The site on the Bacillaceae flagellar protein FliT posed a problem of mixed chemistry. Its largely helical surface set leucines and glycines beside lysines and glutamates, so a nanobody had to cover nonpolar patches while accommodating charged neighbours. All structures and outcomes here were computed, and none was measured.

Target sequence: MNRLLPYRSLSLQLIELINTSSEEKRDEQIQEIERILEERQAVLANAIPPFSDEEKTTGLLLLGLEKQVTEKLSTIKRDIQKDIKQLQSKKQGNQAYVNPYQSLATDGYFYDKRK

Starting nanobody: QVQLVESGGGLVQAGDSLRLSCAASGRTSGIYITAWFRQAPGKEREFVAAINLLLGMTYYADSVRGRFTISKDNAKNTVNLRMNSLKSEDTAIYYCAAGDGSDNFNPYNPGSYSYWGQGTQVTVSS

Computed backbone of the complex, before any changes:
Amino acid sequence: MNRLLPYRSLSLQLIELINTSSEEKRDEQIQEIERILEERQAVLANAIPPFSDEEKTTGLLLLGLEKQVTEKLSTIKRDIQKDIKQLQSKKQGNQAYVNPYQSLATDGYFYDKRK
Amino acid sequence: QVQLVESGGGLVQAGDSLRLSCAASGRTSGIYITAWFRQAPGKEREFVAAINLLLGMTYYADSVRGRFTISKDNAKNTVNLRMNSLKSEDTAIYYCAAGDGSDNFNPYNPGSYSYWGQGTQVTVSS
């Protein structure tokens, strides 16, 4: 049994989600990204030592996939931050803009804190 | 753009223990695997141990399995090699190496690693 195959599948789903999502559905995109990230963490929490040789081989292949995930998440983080700045600069000052993306932009779900 | 600094080497007696540490600085966000290699006088550089920093998996050379333990210290942001039951055959310069796990990455092959420390001497006397 290879306990890391679900992590691989979730990572591929995340990449596909980011590649195919549009700006028009940003809130739904963020919610789905967060769900997938949480599911990935749950897989890692259950994948405790000892690891099989197959799992160790899969783990090496996942490093390249993780690099792609990290790059995709960084790109969308920058896009969200740019959108927030543009909205803030266009405000007439009458209503506070609530940033629905702050957890994605500042959370540790996709940075190297787990190391 | 990553700098690796080893520490903890020295002279010990056979049967003793040592702990080596590898500290990384610079742009470390793309580093997903760290390894120890060693080179004895007159020999080729050989793999000792590696740790997959994303998943915590460890890899060991047969000659050190059961005696050496590689681990990550998240508080100090170091990768450590605890060496127990040292033998004279363990005498070598020990190097820390780091890589990003790109395609065709082979943790046992020094050519797969992009960043290297300058090494720390471990000498085990009989």

Numbering is sequential along each chain and follows no antibody scheme. Substitutions always refer to the binder, and the starting nanobody was the first working design.

## M57W

In CDR2, M57 lay against target L4, F51, E55, K56 and G59. Tryptophan here was predicted to impair binding severely. The mutant had no reliable docked pose, and the rigid indole was probably too bulky for a space that flexible methionine could follow.

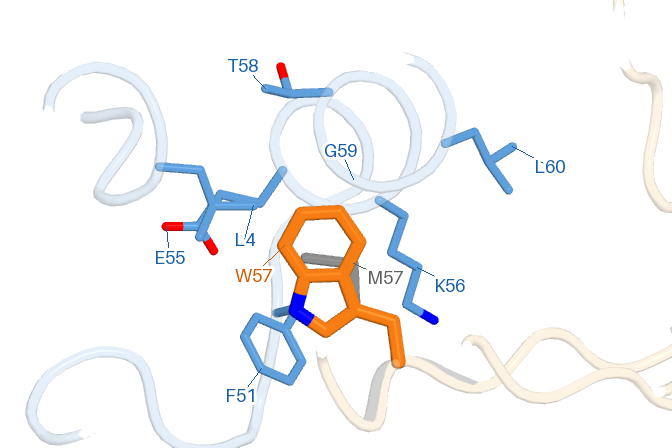
M57W, laid onto the earlier pose near target L4, F51, E55, K56 and G59, with the old side chain gray, the new one orange and target residues blue. In every panel, a dashed line is a polar contact in that particular model; the description keeps to bonds found in a majority of the models.

## T28Q/Y59L

T28 in CDR1 only grazed target K115, whereas Y59 in CDR2 packed against target K56 and L60 and hydrogen-bonded to the K56 backbone. The pair scored far below the working design. No convincing complex emerged. Losing the tyrosine's ring and hydroxyl seemed the likelier cause, although the substitutions were not separated.

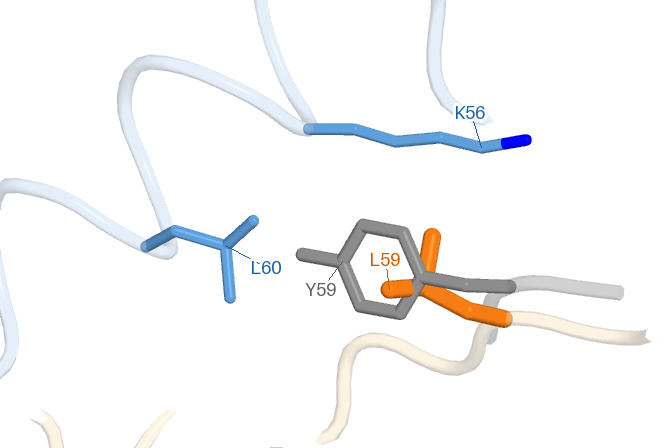
Y59L beside target K56 and L60.

## G56A

G56 in CDR2 had no consistent contact with FliT. Alanine left predicted binding essentially unchanged and was not kept. The pose shifted, but the new methyl group found no steady partner either.

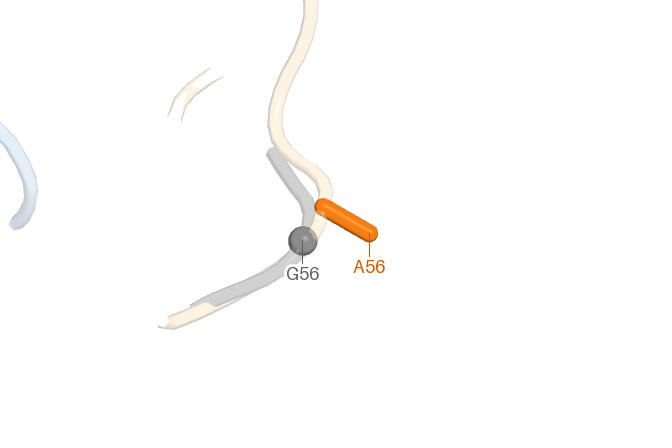
G56A, with no target residue near enough to draw.

## L54Y

L54 in CDR2 rested on target L63 and E66. Tyrosine underperformed in silico. It kept those contacts, added packing on target Y7 and hydrogen-bonded to Y7 and E66, but neighbouring binder L55 lost target L44 and G59. The new bonds may not have repaid the disturbed packing.

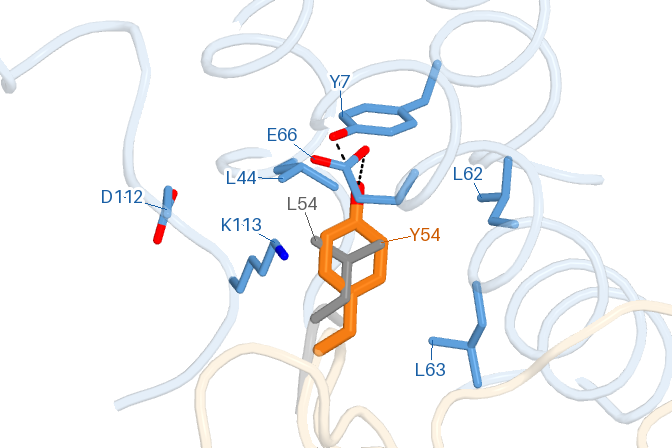
L54Y among target Y7, L44, L62, L63 and E66.

## D100Q

D100 in CDR3 formed a salt bridge with target K67. Glutamine was predicted to improve binding, and this mutant became the working design. Q100 itself had no steady contact. Elsewhere, binder L54 gained target Y7, and binder F105 settled on target L63 as binder Y32, N52 and L54 left it. An exposed salt bridge can be worth little after desolvation, so its removal may have allowed a better overall fit.

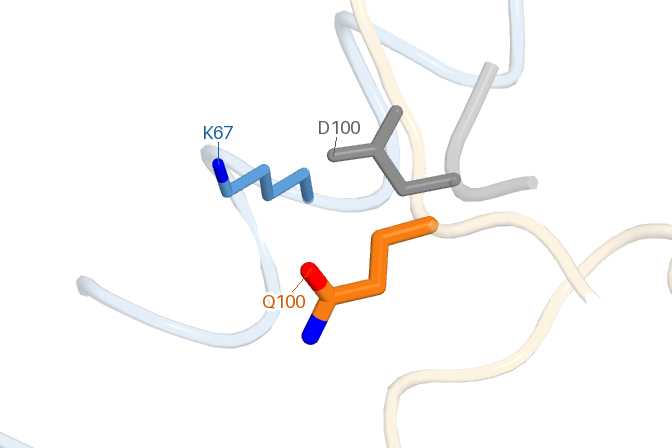
D100Q beside target K67.

## L53P/Y59L

L53 in CDR2 merely brushed target R114, while Y59 held target K56 and L60. Together the substitutions were expected to hurt badly. The mutant could not be placed with confidence. This second collapse with Y59L strengthened the case for tyrosine, though proline could have distorted the loop by itself.

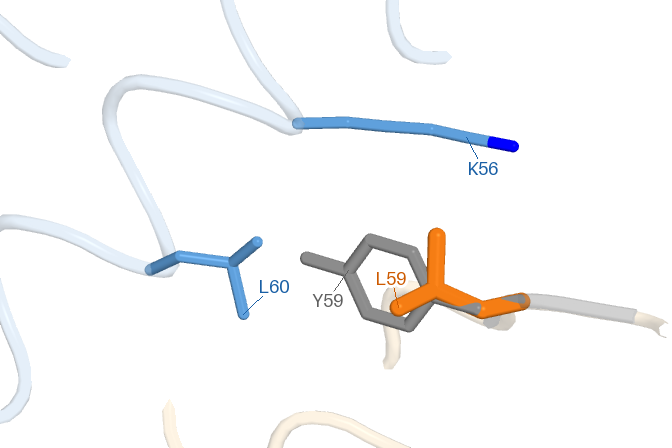
Y59L, laid onto the earlier pose beside target K56 and L60.

## L54F

L54 now packed against target Y7 and E66, and its backbone hydrogen-bonded to target R114. Phenylalanine scored level with the working design, so leucine stayed. The ring preserved that packing, but the hydrogen bond disappeared and binder L55 lost target L44. An aromatic ring apparently fitted without adding anything overall.

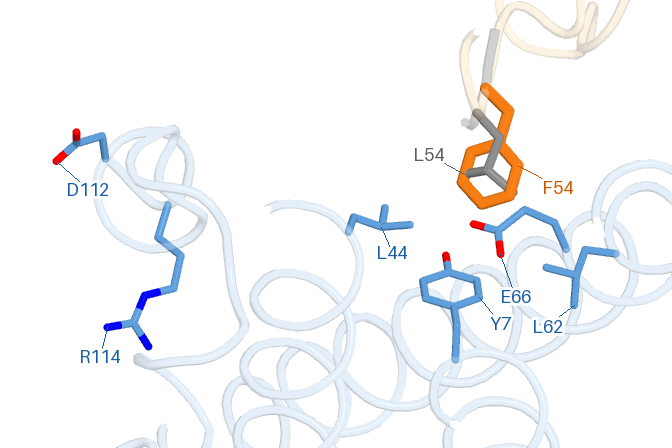
L54F among target Y7, L44, L62, E66 and R114.

## L54Y with Q100 present

Tyrosine again replaced L54, this time with the leucine contacting target Y7, E66 and R114. The mutant was predicted to impair binding. Y54 hydrogen-bonded to target Y7 and packed against Y7, L44, E66 and R114. Since phenylalanine had been tolerated, the hydroxyl was the likely liability, perhaps costing more to bury than its bonding returned.

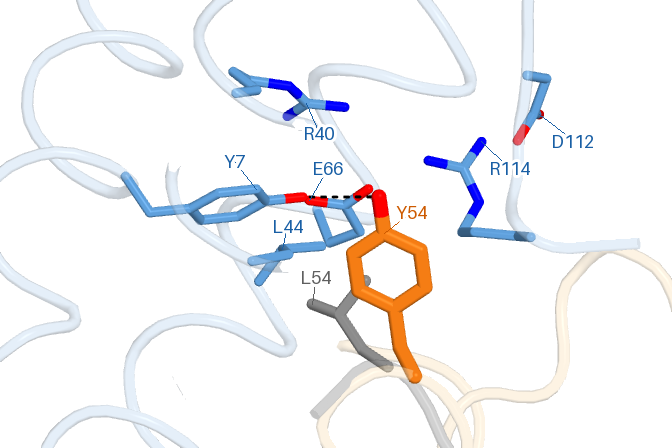
L54Y among target Y7, R40, L44, E66 and R114.

## Y32H/M57L

Y32 in CDR1 packed against target E66, K67 and K115 and hydrogen-bonded to T70, while M57 spanned target L4, F51, E55, K56 and G59. This mutant scored below the working design. H32 retained only E66, and L57 only F51 and G59. Branched leucine may have lacked methionine's reach, but either substitution could have been responsible.

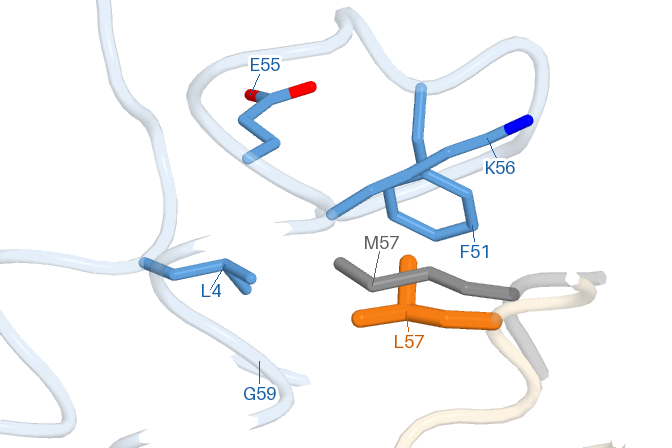
M57L near target L4, F51, E55, K56 and G59.

## G30F

G30 in CDR1 made no lasting contact with the target. Phenylalanine was expected neither to help nor to hurt, and was dropped. It lay on target T70 and E71, and binder Y32 gained a hydrogen bond to the target E66 backbone. This polar rim probably offered a ring little hydrophobic reward.

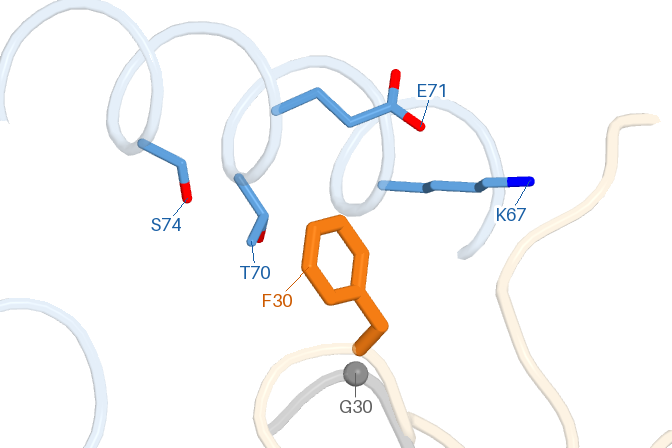
G30F near target K67, T70, E71 and S74.

## N52L

N52 in CDR2 hydrogen-bonded to the backbone of target G59. Leucine outperformed it in silico and joined Q100 in the working design. In a shifted pose, L52 packed against target G59, L60 and L63. Binder L54 traded target E66 for L44, binder L55 traded target L4 for F51, and binder M57 left target G59. Glycine leaves a hollow on a helix, and covering this leucine-flanked one with a nonpolar side chain plausibly outweighed the hydrogen bond.

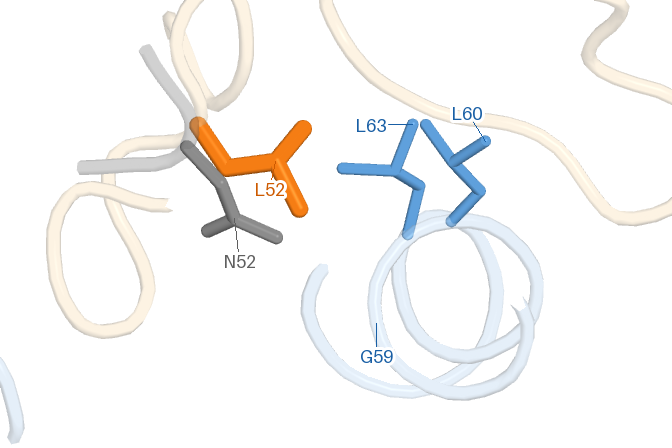
N52L beside target G59, L60 and L63.

## Y32S/F105V

Y32 lay on target E66 and K67 and hydrogen-bonded to T70, and F105 in CDR3 covered target L63. Shrinking both was predicted to impair binding greatly. S32 barely reached L63, though V105 still packed there. Binder L55 swung back from target F51 to L4, and binder M57 regained target G59. Removing both rings may have left L63 and its surroundings poorly covered.

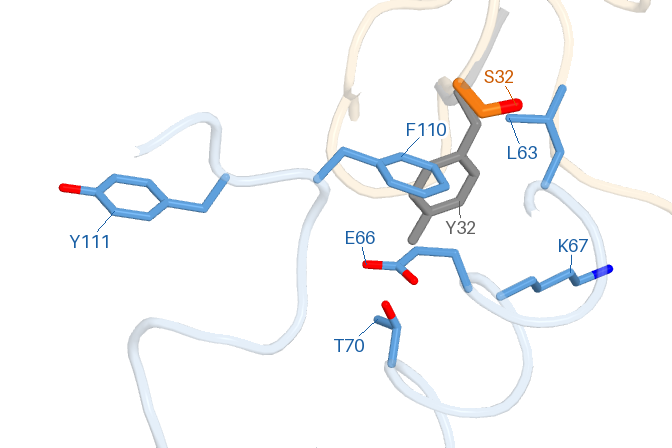
Y32S near target L63, E66, K67 and T70.

## Y32E/G101V

Y32 contacted target E66, K67 and T70, while G101 in CDR3 skimmed target L63 and K67. The mutant fell far below the working design in silico. Its placement was unreliable. Glutamate might have been repelled by target E66, or valine might have crowded a turn that needed glycine.

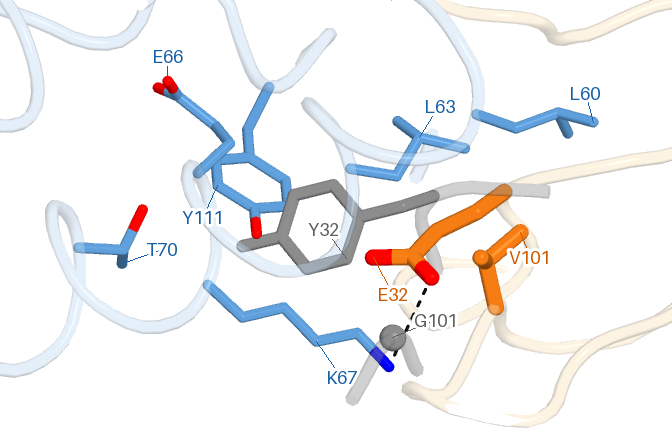
Y32E/G101V near target L60, L63, E66, K67 and T70.

## Y32N/L53V

Y32 had the same partners, target E66, K67 and T70, and L53 by now packed against target Y111. This pair was expected to help, and both substitutions entered the working design. N32 only grazed target L63, E66 and K67, and V53 target R114, while binder Q100 gained packing on K67. The contacts did not readily explain the gain, and neither substitution could take sole credit. Tyrosine at 32 was evidently dispensable in this combination.

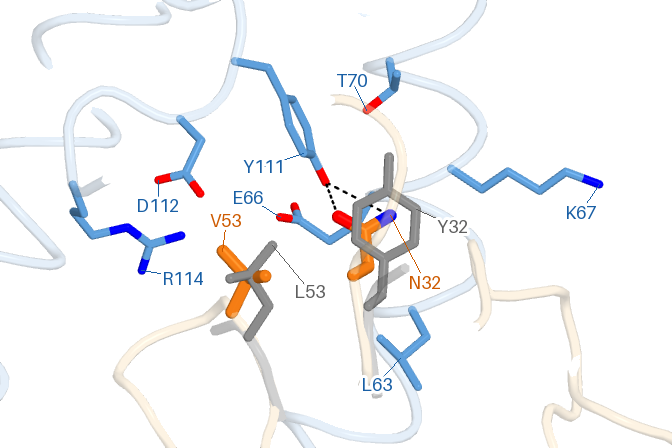
Y32N/L53V near target L63, E66, K67, T70, Y111 and R114.

## S102T

S102 in CDR3 made a backbone-to-backbone hydrogen bond with target G64. Threonine scored below the working design and was discarded. The bond was gone, leaving glancing contact with target G64 and K67. Binder N32 and L52 gained target L63 and L60 respectively, but binder M57 lost target K56. The extra methyl probably hindered the close approach of the backbones.

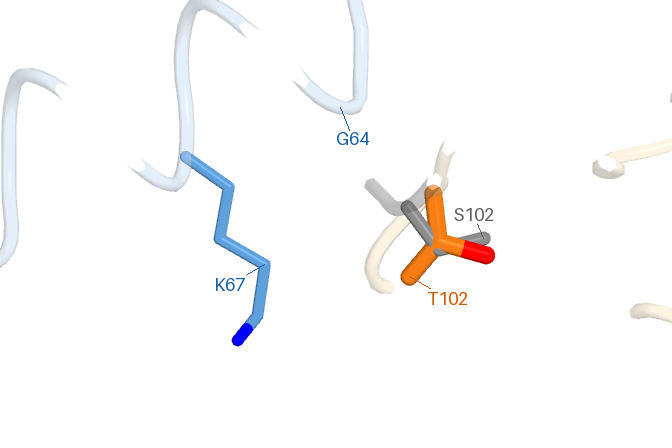
S102T beside target G64 and K67.

## I33S

I33 in CDR1 packed against target L63. The change to serine was predicted to impair binding. S33 had no steady contact, and although binder N32 moved onto L63, CDR2 rearranged: L52 exchanged target G59 for L60, and L54 left target Y7 and L44 for G59. Isoleucine likely both covered L63 and supported the adjacent loop.

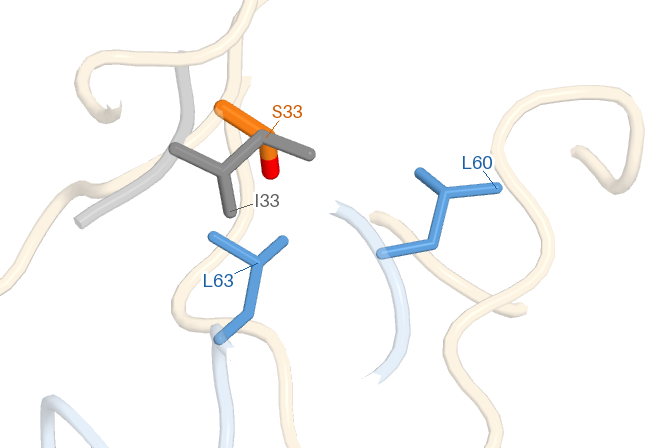
I33S near target L60 and L63.

## G30F with N32 present

G30 now lightly touched target T70. With phenylalanine, the mutant scored about the same as the working design, and glycine stayed. The ring packed on T70, again suggesting that contact at this rim was worth little.

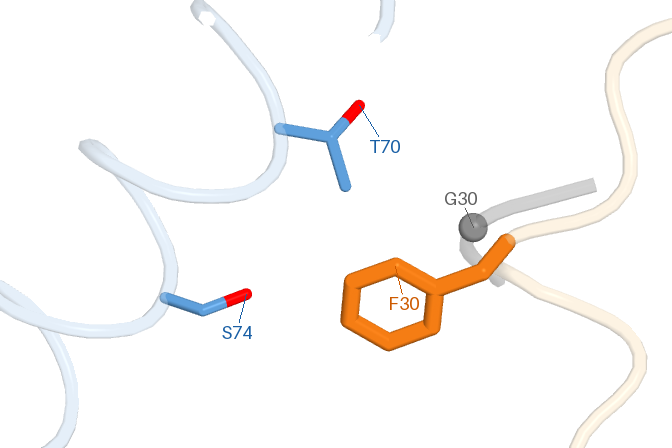
G30F near target T70 and S74.

## The final design and its interface

The best design carried Y32N/N52L/L53V/D100Q. It scored far above the starting nanobody, and its interface was predicted with confidence.

Final nanobody: QVQLVESGGGLVQAGDSLRLSCAASGRTSGINITAWFRQAPGKEREFVAAILVLLGMTYYADSVRGRFTISKDNAKNTVNLRMNSLKSEDTAIYYCAAGQGSDNFNPYNPGSYSYWGQGTQVTVSS

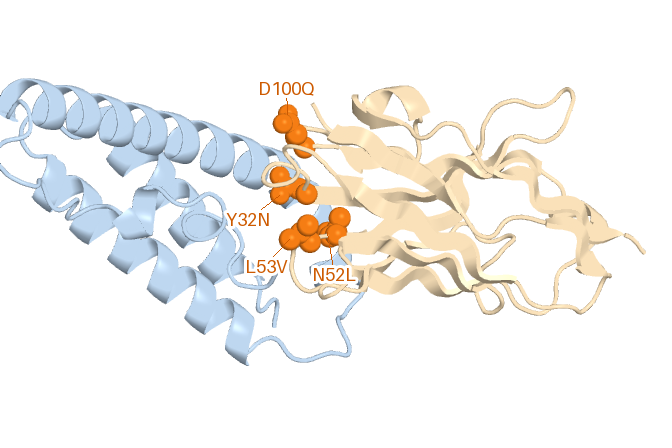
The final complex, with FliT pale blue, the nanobody pale orange and side chains that differ from the start as orange spheres.

The predictions favored nonpolar cover for target G59, L60 and L63, supplied by binder L52, I33, F105 and P107. Beside this patch, binder L54 packed against target Y7, L44 and L62, and binder L55 against target L4, L44, A47 and F51. Flexible methionine suited position 57, reaching from target L4 and F51 to E55 and K56. The modelled polar anchors involved backbone atoms: binder T58 and Y59 bonded to target K56, and binder S102 to target G64. Near target K67, neutral glutamine at 100 was preferred to a salt-bridging aspartate.

The predictions argued against tryptophan at 57, tyrosine at 54, serine at 33 and threonine at 102, and gave no reward for a ring at 30. They also favored keeping Y59, G101 and F105, though that evidence came only from paired substitutions.